# Side-chain changes at the interface between a minibinder and a streptococcal HAD hydrolase

A loop tyrosine, contacted by both helices of a 65-residue minibinder, distinguished the modelled binding site on the target, a HAD superfamily hydrolase from Streptococcus. All structures and binding effects described here were predicted by computation, and none was measured.

Target sequence: MLSWIFFDVGSTLVDETLTYQRFANECSMTLREYGKKVTAADFFAKMQELAALGEPPIRNAWAWYGLPSNIRPHWNYEGETLYPDVDRVLDYLAQSYRLGIIANQNRGLEQRLESFGIRHFFNLIVCSEEVGYQKPNRALFDYTLRQVKSPAGDCLYIGDRMDNDILPAKRVGMRTVHVLQGIGPHHCQQAGITADFTVQCLSDLMKLF

Starting binder sequence: MWLTDEEFLEIFAEFEEDFKKKWLAKYGIDVDKASDEDFLKEHTAMIKEFRKMMEENDLKHDFDG

Folding the sequences together gives this model.
């Protein structure tokens, strides 16, 4: 019997569109300083292309232009907004399930969730910066399962990436929902693996759970 | 000094391995084979020491978004 629902943050709870656009601008400016011919739109499109292929969009877009990773601009969370209905969906689900987060995020996640007014919904927040593991490494999911003392089959994970979210969650035995949000095509199929459910937006979860 | 993801993961993996060895030597507990409670206790202690080591050496890291 399902007991826990875990969420990714980026492109699942939080609309990262402006954040990605700002990041692409910063990356293109740095690349141009090093003689590369690239616009912000070019870099953004490369990230979208790579995401559609199930590849890490930031790391691999940067590597495609051939500069070292240590001079790549840092990710900046400024400009994040919640997707529509997130607070209503979380309130609905919290009536029947314990809610948590498993995410690749830097310090300050709790404060940002508090600023959105949604921190209080989450009984457990597992953030890569705080525990030292990151998606798609299954260790982040294994760590979470050790904390909740529930069988993996009673835990649902909701994310937007097949490679970072769905694949590792399924490998540890969790149930999965693929949310068709974020950059690039959302229907990437890897090795015949699909999520248990696919939804267009978070409000669809209220029809399923 | 800002670390890349690769540098961070390498430093973290070495620190985690070493800390587990020290924990085993000190308490007789191999946390990879022990209870979830024992693993989480060790991991929490390890993370505290890892953060202290990073701060003392002026090392910083942000994961990619």
């Amino acid at each position: 019997m399902l007991s826990w629902i875990f969420f990714d943050v980026g492109s699942t709870l939080v609309d990262e569109t402006l954040t990605y656009q700002r990041f692409a601008n910063e990356c293109s400016m740095t690349l141009r300083e090093y003689g590369k011919k690239v616009t912000a739109a070019d870099f953004f499109a490369k990230m979208q292309e790579l995401a559609a292929l199930g590849e890490p969009p930031i790391r691999n877009a940067w590597a495609w232009y051939g500069l070292p990773s240590n001079i790549r601009p840092h990710w900046n969370y400024e400009g994040e907004t919640l997707y529509p209905d997130v607070d209503r969906v979380l309130d609905y689900l919290a009536q029947s399930y314990r809610l948590g987060i498993i995410a690749n995020q830097n310090r300050g996640l709790e404060q940002r969730l508090e600023s959105f007014g949604i921190r209080h919904f989450f009984n457990l927040i597992v953030c890569s910066e705080e525990v030292g593991y990151q998606k798609p490494n299954r260790a982040l999911f294994d760590y979470t399962l050790r904390q909740v003392k529930s069988p993996a089959g009673d835990c649902l994970y909701i994310g937007d990436r097949m490679d970072n979210d769905i694949l590792p969650a399924k490998r540890v035995g969790m149930r999965t929902v693929h949310v068709l949000q974020g950059i690039g095509p959302h229907h990437c199929q890897q090795a015949g693996i699909t999520a248990d459910f696919t939804v267009q937006c978070l409000s669809d979860l209220m029809k399923l759970f | 000094m800002w670390l890349t993801d690769e540098e961070f993961l390498e430093i973290f993996a070495e620190f985690e391995e070493d800390f587990k060895k020290k924990w085993l030597a000190k308490y007789g507990i191999d946390v990879d084979k022990a209870s979830d409670e024992d693993f989480l206790k060790e991991h929490t202690a390890m993370i505290k020491e890892f953060r202290k080591m990073m701060e003392e050496n002026d090392l910083k890291h942000d994961f990619d978004g």

Each design was made from, and compared with, the best binder up to that point, termed the reference.

## 1. His43→Val

His43, in the binder's second helix, hydrogen-bonded to the backbone of target Val131 and lay against Tyr133 and Tyr143. Valine was predicted to destabilize the complex greatly and was not kept. No reliable binding mode emerged, probably because a short aliphatic side chain could neither form the bond nor reach both rings.

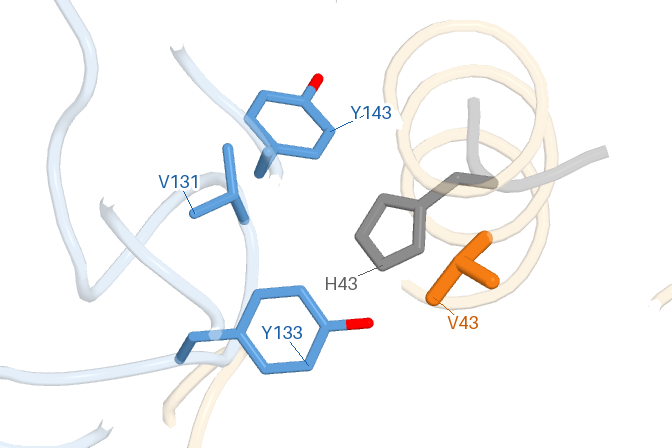
His43→Val overlaid on the reference pose, with the old side chain gray, the new one orange, and target Val131, Tyr133 and Tyr143 blue. Each close-up shows one of several predicted models, with close polar atoms joined by dashes; only those that persist from model to model count as bonds in the text.

## 2. Phe39→Ile and Gly65→Ala

Phe39, in the second helix, rested on target Tyr143 and Arg146, while the terminal Gly65 grazed target Ile58 and Trp75. The pair gave a large predicted loss, and the reference stood. The binder could not be placed with confidence; either the missing ring or a less flexible terminus might have been responsible.

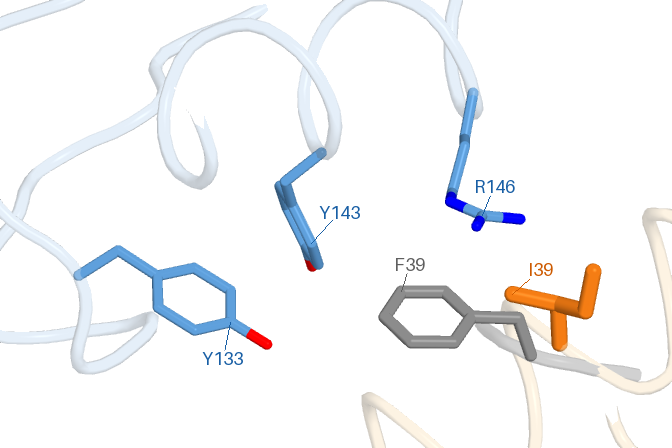
Phe39→Ile overlaid on the reference pose, beside target Tyr133, Tyr143 and Arg146.

## 3. Arg51→His and Asp62→Glu

Arg51, in the second helix, touched target Glu130, and Asp62, in the binder's C-terminal loop, touched target Asn106. Predicted affinity was essentially unchanged, so neither change was adopted. Both contacts persisted, and His51 also met target Arg107 and hydrogen-bonded to the Glu129 backbone, apparently without net benefit.

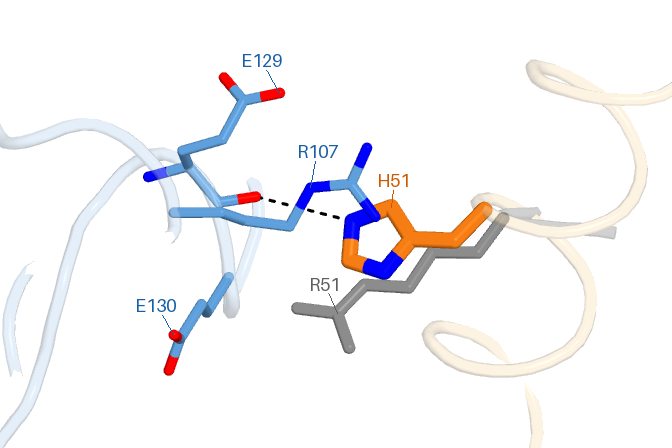
Arg51→His with target Arg107, Glu129 and Glu130.

## 4. Phe8→Tyr and Phe63→Met

Phe8, in the first helix, only brushed target Gly132. Phe63, in the C-terminal loop, lay against target Ser128, Glu129 and Gln134, its backbone bonded to Asn106. Together the changes were expected to enhance affinity greatly, and this design became the reference.

Tyr8 hydrogen-bonded to the target's Gly132 backbone, presumably through its added hydroxyl, while Met63 kept the old contacts and added a backbone bond to Gln134. Nearby, binder Asp62 traded packing against target Asn106 for a bond to the Trp75 backbone, and binder Asp64 exchanged its salt bridge with target Arg72 for contacts with Trp75 and Tyr77. This comparison alone could not apportion the credit.

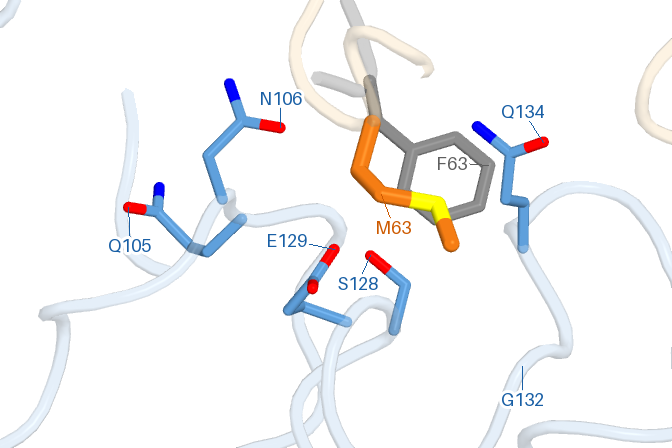
Phe63→Met with target Asn106, Ser128, Glu129 and Gln134.

## 5. Leu3→Ile and Glu16→Asn

Leu3, in the binder's N-terminal loop, scarcely reached target Asn70, whereas Glu16, in its first helix, lay against target Tyr133 and hydrogen-bonded to it. The predicted effect was strongly negative, and both changes were dropped. No dependable pose was obtained. Asparagine may have been too short to reach the tyrosine, although a contribution from Ile3 could not be excluded.

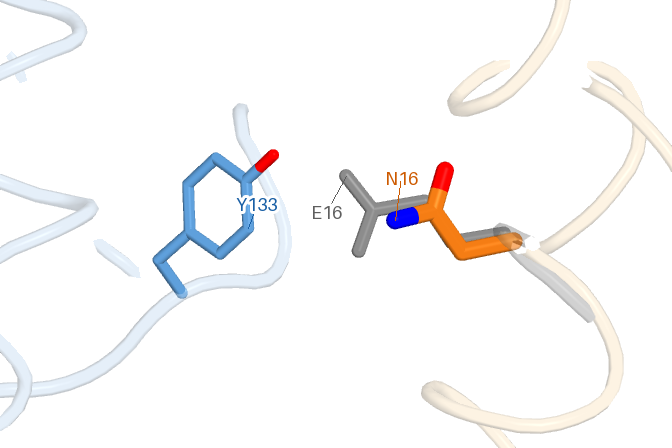
Glu16→Asn overlaid on the reference pose, beside target Tyr133.

## 6. Tyr8→Gln and Ile47→His

Tyr8 bonded to the backbone of target Gly132, and Ile47, in the second helix, covered target Val131. Replacing both was expected to reduce affinity sharply, so the reference was retained. The binder's placement became uncertain. Loss of the aromatic ring, a polar group against the valine, or both could have accounted for this.

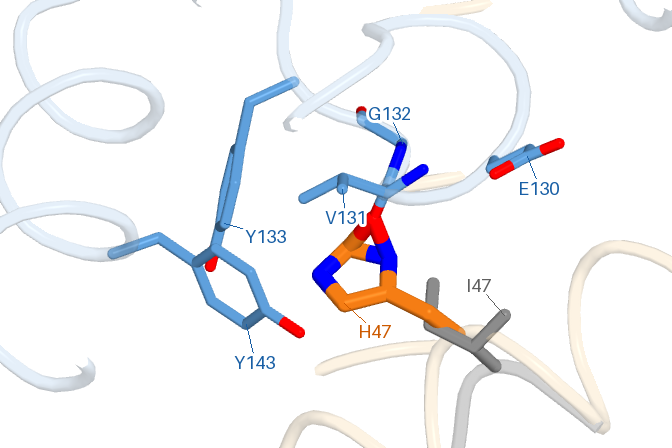
Ile47→His with target Val131, Gly132, Tyr133 and Tyr143.

## 7. Ile47→Met

Ile47, the partner of target Val131, was next changed alone. The predicted effect was neutral, and isoleucine stayed. Met47 touched both Val131 and Gly132 of the target, and binder Arg51 gained a bond to the target's Glu130 backbone. Another hydrophobic side chain of similar size thus appeared to serve equally well.

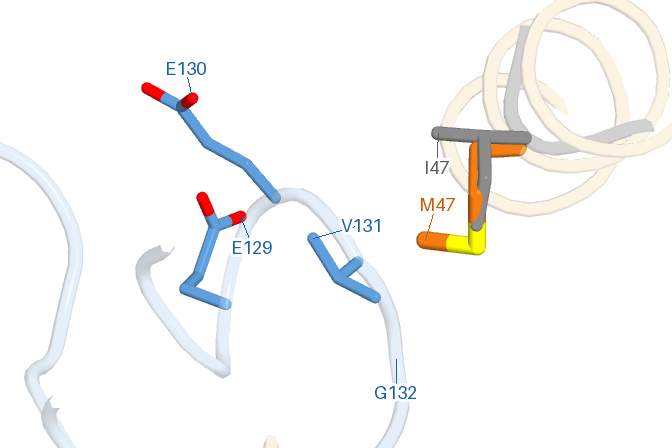
Ile47→Met with target Glu130, Val131 and Gly132.

## 8. Thr4→Tyr

Thr4, in the N-terminal loop, sat against target Asn70. Tyrosine brought a predicted loss and was not carried forward. It touched target Ser69 as well as Asn70, and binder Leu9, Arg51 and Asp62 gained contacts with target Gln134, Glu130 and His74, respectively. These additions did not explain the result.

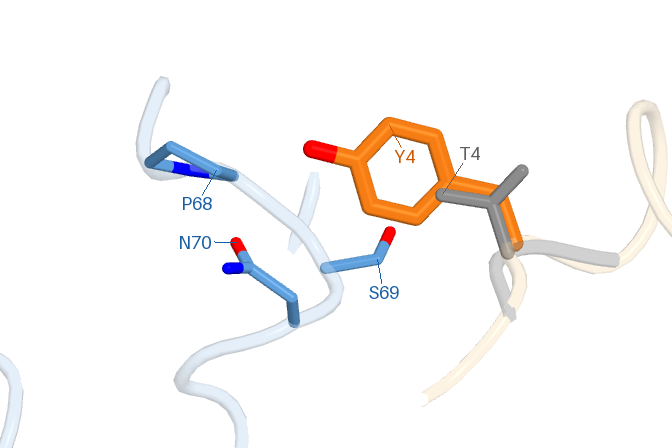
Thr4→Tyr with target Pro68, Ser69 and Asn70.

## 9. Trp2→Asn and Leu40→Glu

Trp2, near the N-terminus, leaned on target His74, and Leu40, in the second helix, nestled among target Tyr143, Arg146 and Gln147. The combination was predicted to destabilize the complex and was set aside. Asn2 met target Asn70 instead of His74, while binder Thr4 lost its Asn70 contact. Glu40 hydrogen-bonded to Tyr143 and Gln147 but left Arg146. Polar contacts seemed a poor substitute for hydrophobic packing at one or both positions.

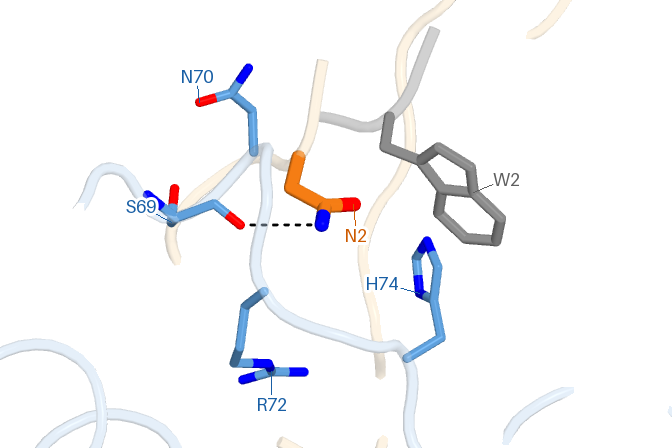
Trp2→Asn with target Ser69, Asn70, Arg72 and His74.

## 10. Phe39→Glu

An acid replaced the Phe39 ring, which had rested on target Tyr143 and Arg146. This was expected to reduce affinity, and phenylalanine was kept. Glu39 formed a salt bridge with Arg146 but no longer touched Tyr143, and binder Asp36 lost its own bridge to that arginine. The design therefore seemed to swap one ion pair for another at the cost of aromatic packing.

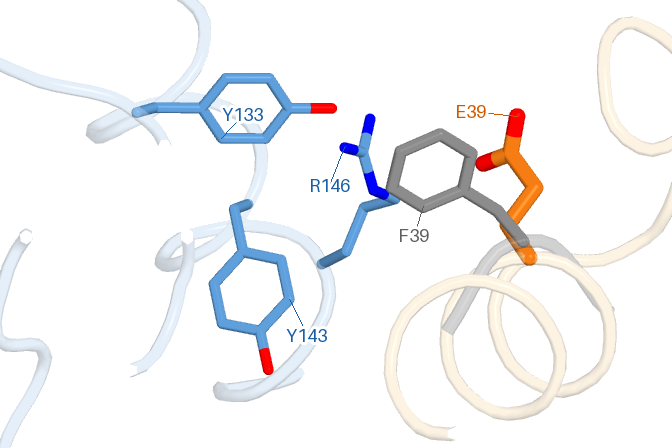
Phe39→Glu with target Tyr133, Tyr143 and Arg146.

## 11. His61→Asn

His61, in the C-terminal loop, made only glancing contact with target Asn106 and Gln134. A large predicted loss followed the change, leaving the reference in place. Asn61 hydrogen-bonded to Gln134, but binder Asp62 and Met63 both lost their bonds to Asn106, and binder Thr4 left target Asn70. The new bond may have drawn the loop out of position.

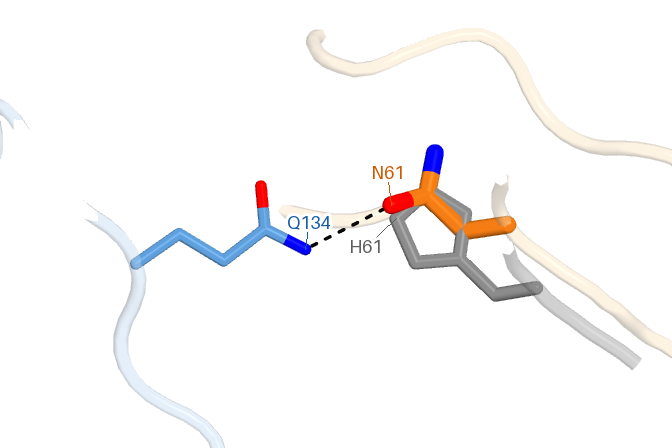
His61→Asn with target Gln134.

## 12. Asp64→Ile

Asp64, in the same loop, lay against target Trp75 and Tyr77 and hydrogen-bonded to the latter, close to the like charge of the target's own Glu16. Isoleucine was predicted to stabilize the complex, and this design became the reference.

Ile64 kept both aromatic neighbours and bonded through its backbone to target Arg72. Binder Gly65 gained a backbone bond with target Ile58, binder Trp2 a hydrogen bond to target His74, and binder Met63 a contact with target Gln105. A nonpolar side chain plausibly suited the two rings while relieving charge repulsion.

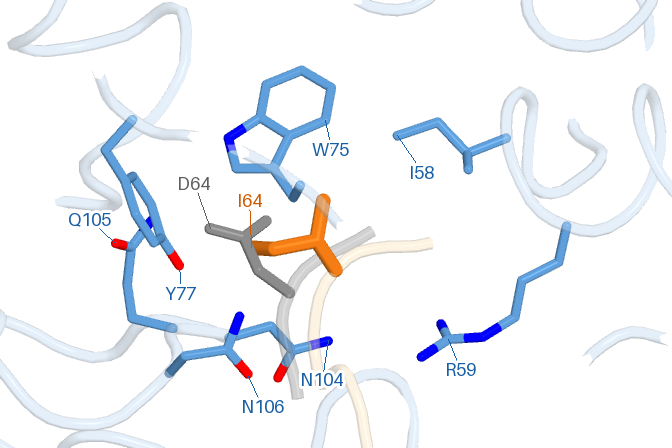
Asp64→Ile with target Ile58, Trp75, Tyr77 and Gln105.

## 13. Leu9→Asp

Leu9, in the first helix, lightly touched target Gln134. The predicted effect of aspartate was negative, so leucine remained. Asp9 hydrogen-bonded to Gln134, and other gains included a salt bridge from binder Arg51 to target Glu129. However, binder Ile64 lost target Arg72 and Tyr77, and binder Gly65 its bond to target Ile58. As in design 11, a new bond to Gln134 may have disturbed the C-terminal loop.

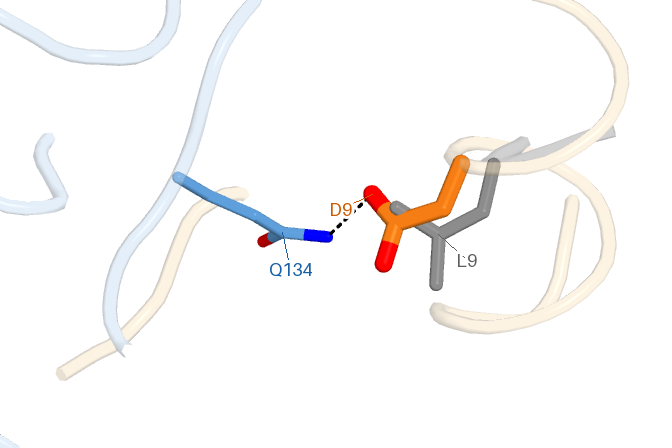
Leu9→Asp with target Gln134.

## 14. Met63→Phe

Met63 contacted target Gln105, Ser128, Glu129 and Gln134, with a backbone bond to Asn106. Restoring phenylalanine left predicted affinity about the same, and methionine was retained. Phe63 preserved all these contacts except Gln105, amid mixed gains and losses elsewhere. This suggested that Tyr8 had supplied most of the predicted gain in design 4, although position 64 had since changed.

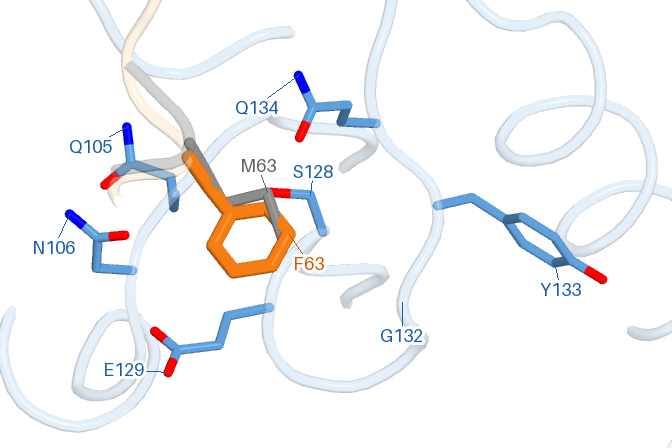
Met63→Phe with target Gln105, Asn106, Ser128, Glu129 and Gln134.

## 15. Asp36→Tyr

Asp36, in the second helix, formed a salt bridge with target Arg146. Tyrosine was expected to reduce affinity and was not adopted. It lay against target Arg146 and Gln147, both of which binder Leu40 lost, although binder Phe39 regained target Tyr143. The bulky neutral ring probably crowded the leucine as well as removing the ion pair.

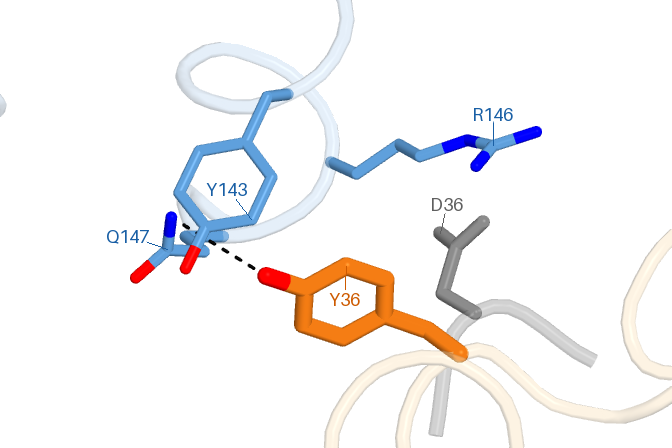
Asp36→Tyr with target Tyr143, Arg146 and Gln147.

## 16. His61→Val and Met63→Phe

His61 skimmed target Asn106 and Gln134, while Met63 engaged both along with Gln105, Ser128 and Glu129. No appreciable change in affinity was predicted, and the reference stood. Val61 hardly touched the target, and Phe63 kept the backbone bond to Asn106. Binder Ile64 lost target Arg72 and Tyr77, perhaps offset by new contacts such as a salt bridge from binder Asp5 to Arg72. Histidine itself thus seemed dispensable at position 61, at least alongside Phe63.

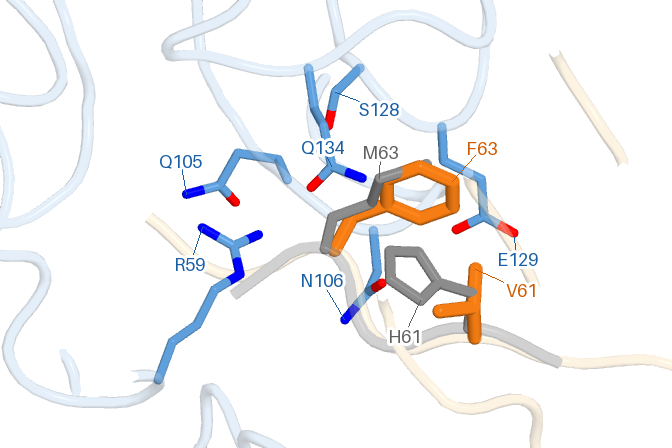
Met63→Phe and His61→Val with target Asn106, Ser128, Glu129 and Gln134.

## Sequence and interface requirements

Design 12 was the best overall. It carried Phe8→Tyr, Phe63→Met and Asp64→Ile, had a confidently modelled interface, and represented a large predicted gain over the start.

Final binder sequence: MWLTDEEYLEIFAEFEEDFKKKWLAKYGIDVDKASDEDFLKEHTAMIKEFRKMMEENDLKHDMIG

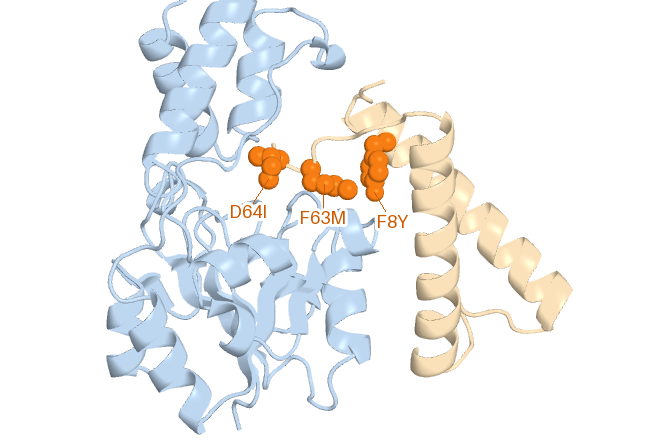
The whole final complex, with the target pale blue, the binder pale orange and the side chains differing from the start as orange spheres.

The predictions favored a binder that gripped the target's Val131–Tyr133 segment with Tyr8, Glu16 and His43 as hydrogen-bonding partners and with isoleucine or methionine at position 47. The evidence was direct for His43 but came from paired changes for Tyr8 and Glu16. Around target Tyr143 and Arg146, they favored an acid at binder position 36, an aromatic ring at 39 and, less certainly, leucine at 40. In the binder's C-terminal loop, they favored methionine or phenylalanine at 63, with its backbone bonded to target Asn106, and a nonpolar residue at 64 against target Trp75 and Tyr77.

They disfavored valine at binder position 43, tyrosine at 4 or 36, an acid at 9 or 39, and asparagine at 61. Added hydrogen bonds and salt bridges were generally not predicted to help when they came at the expense of established packing or backbone bonds.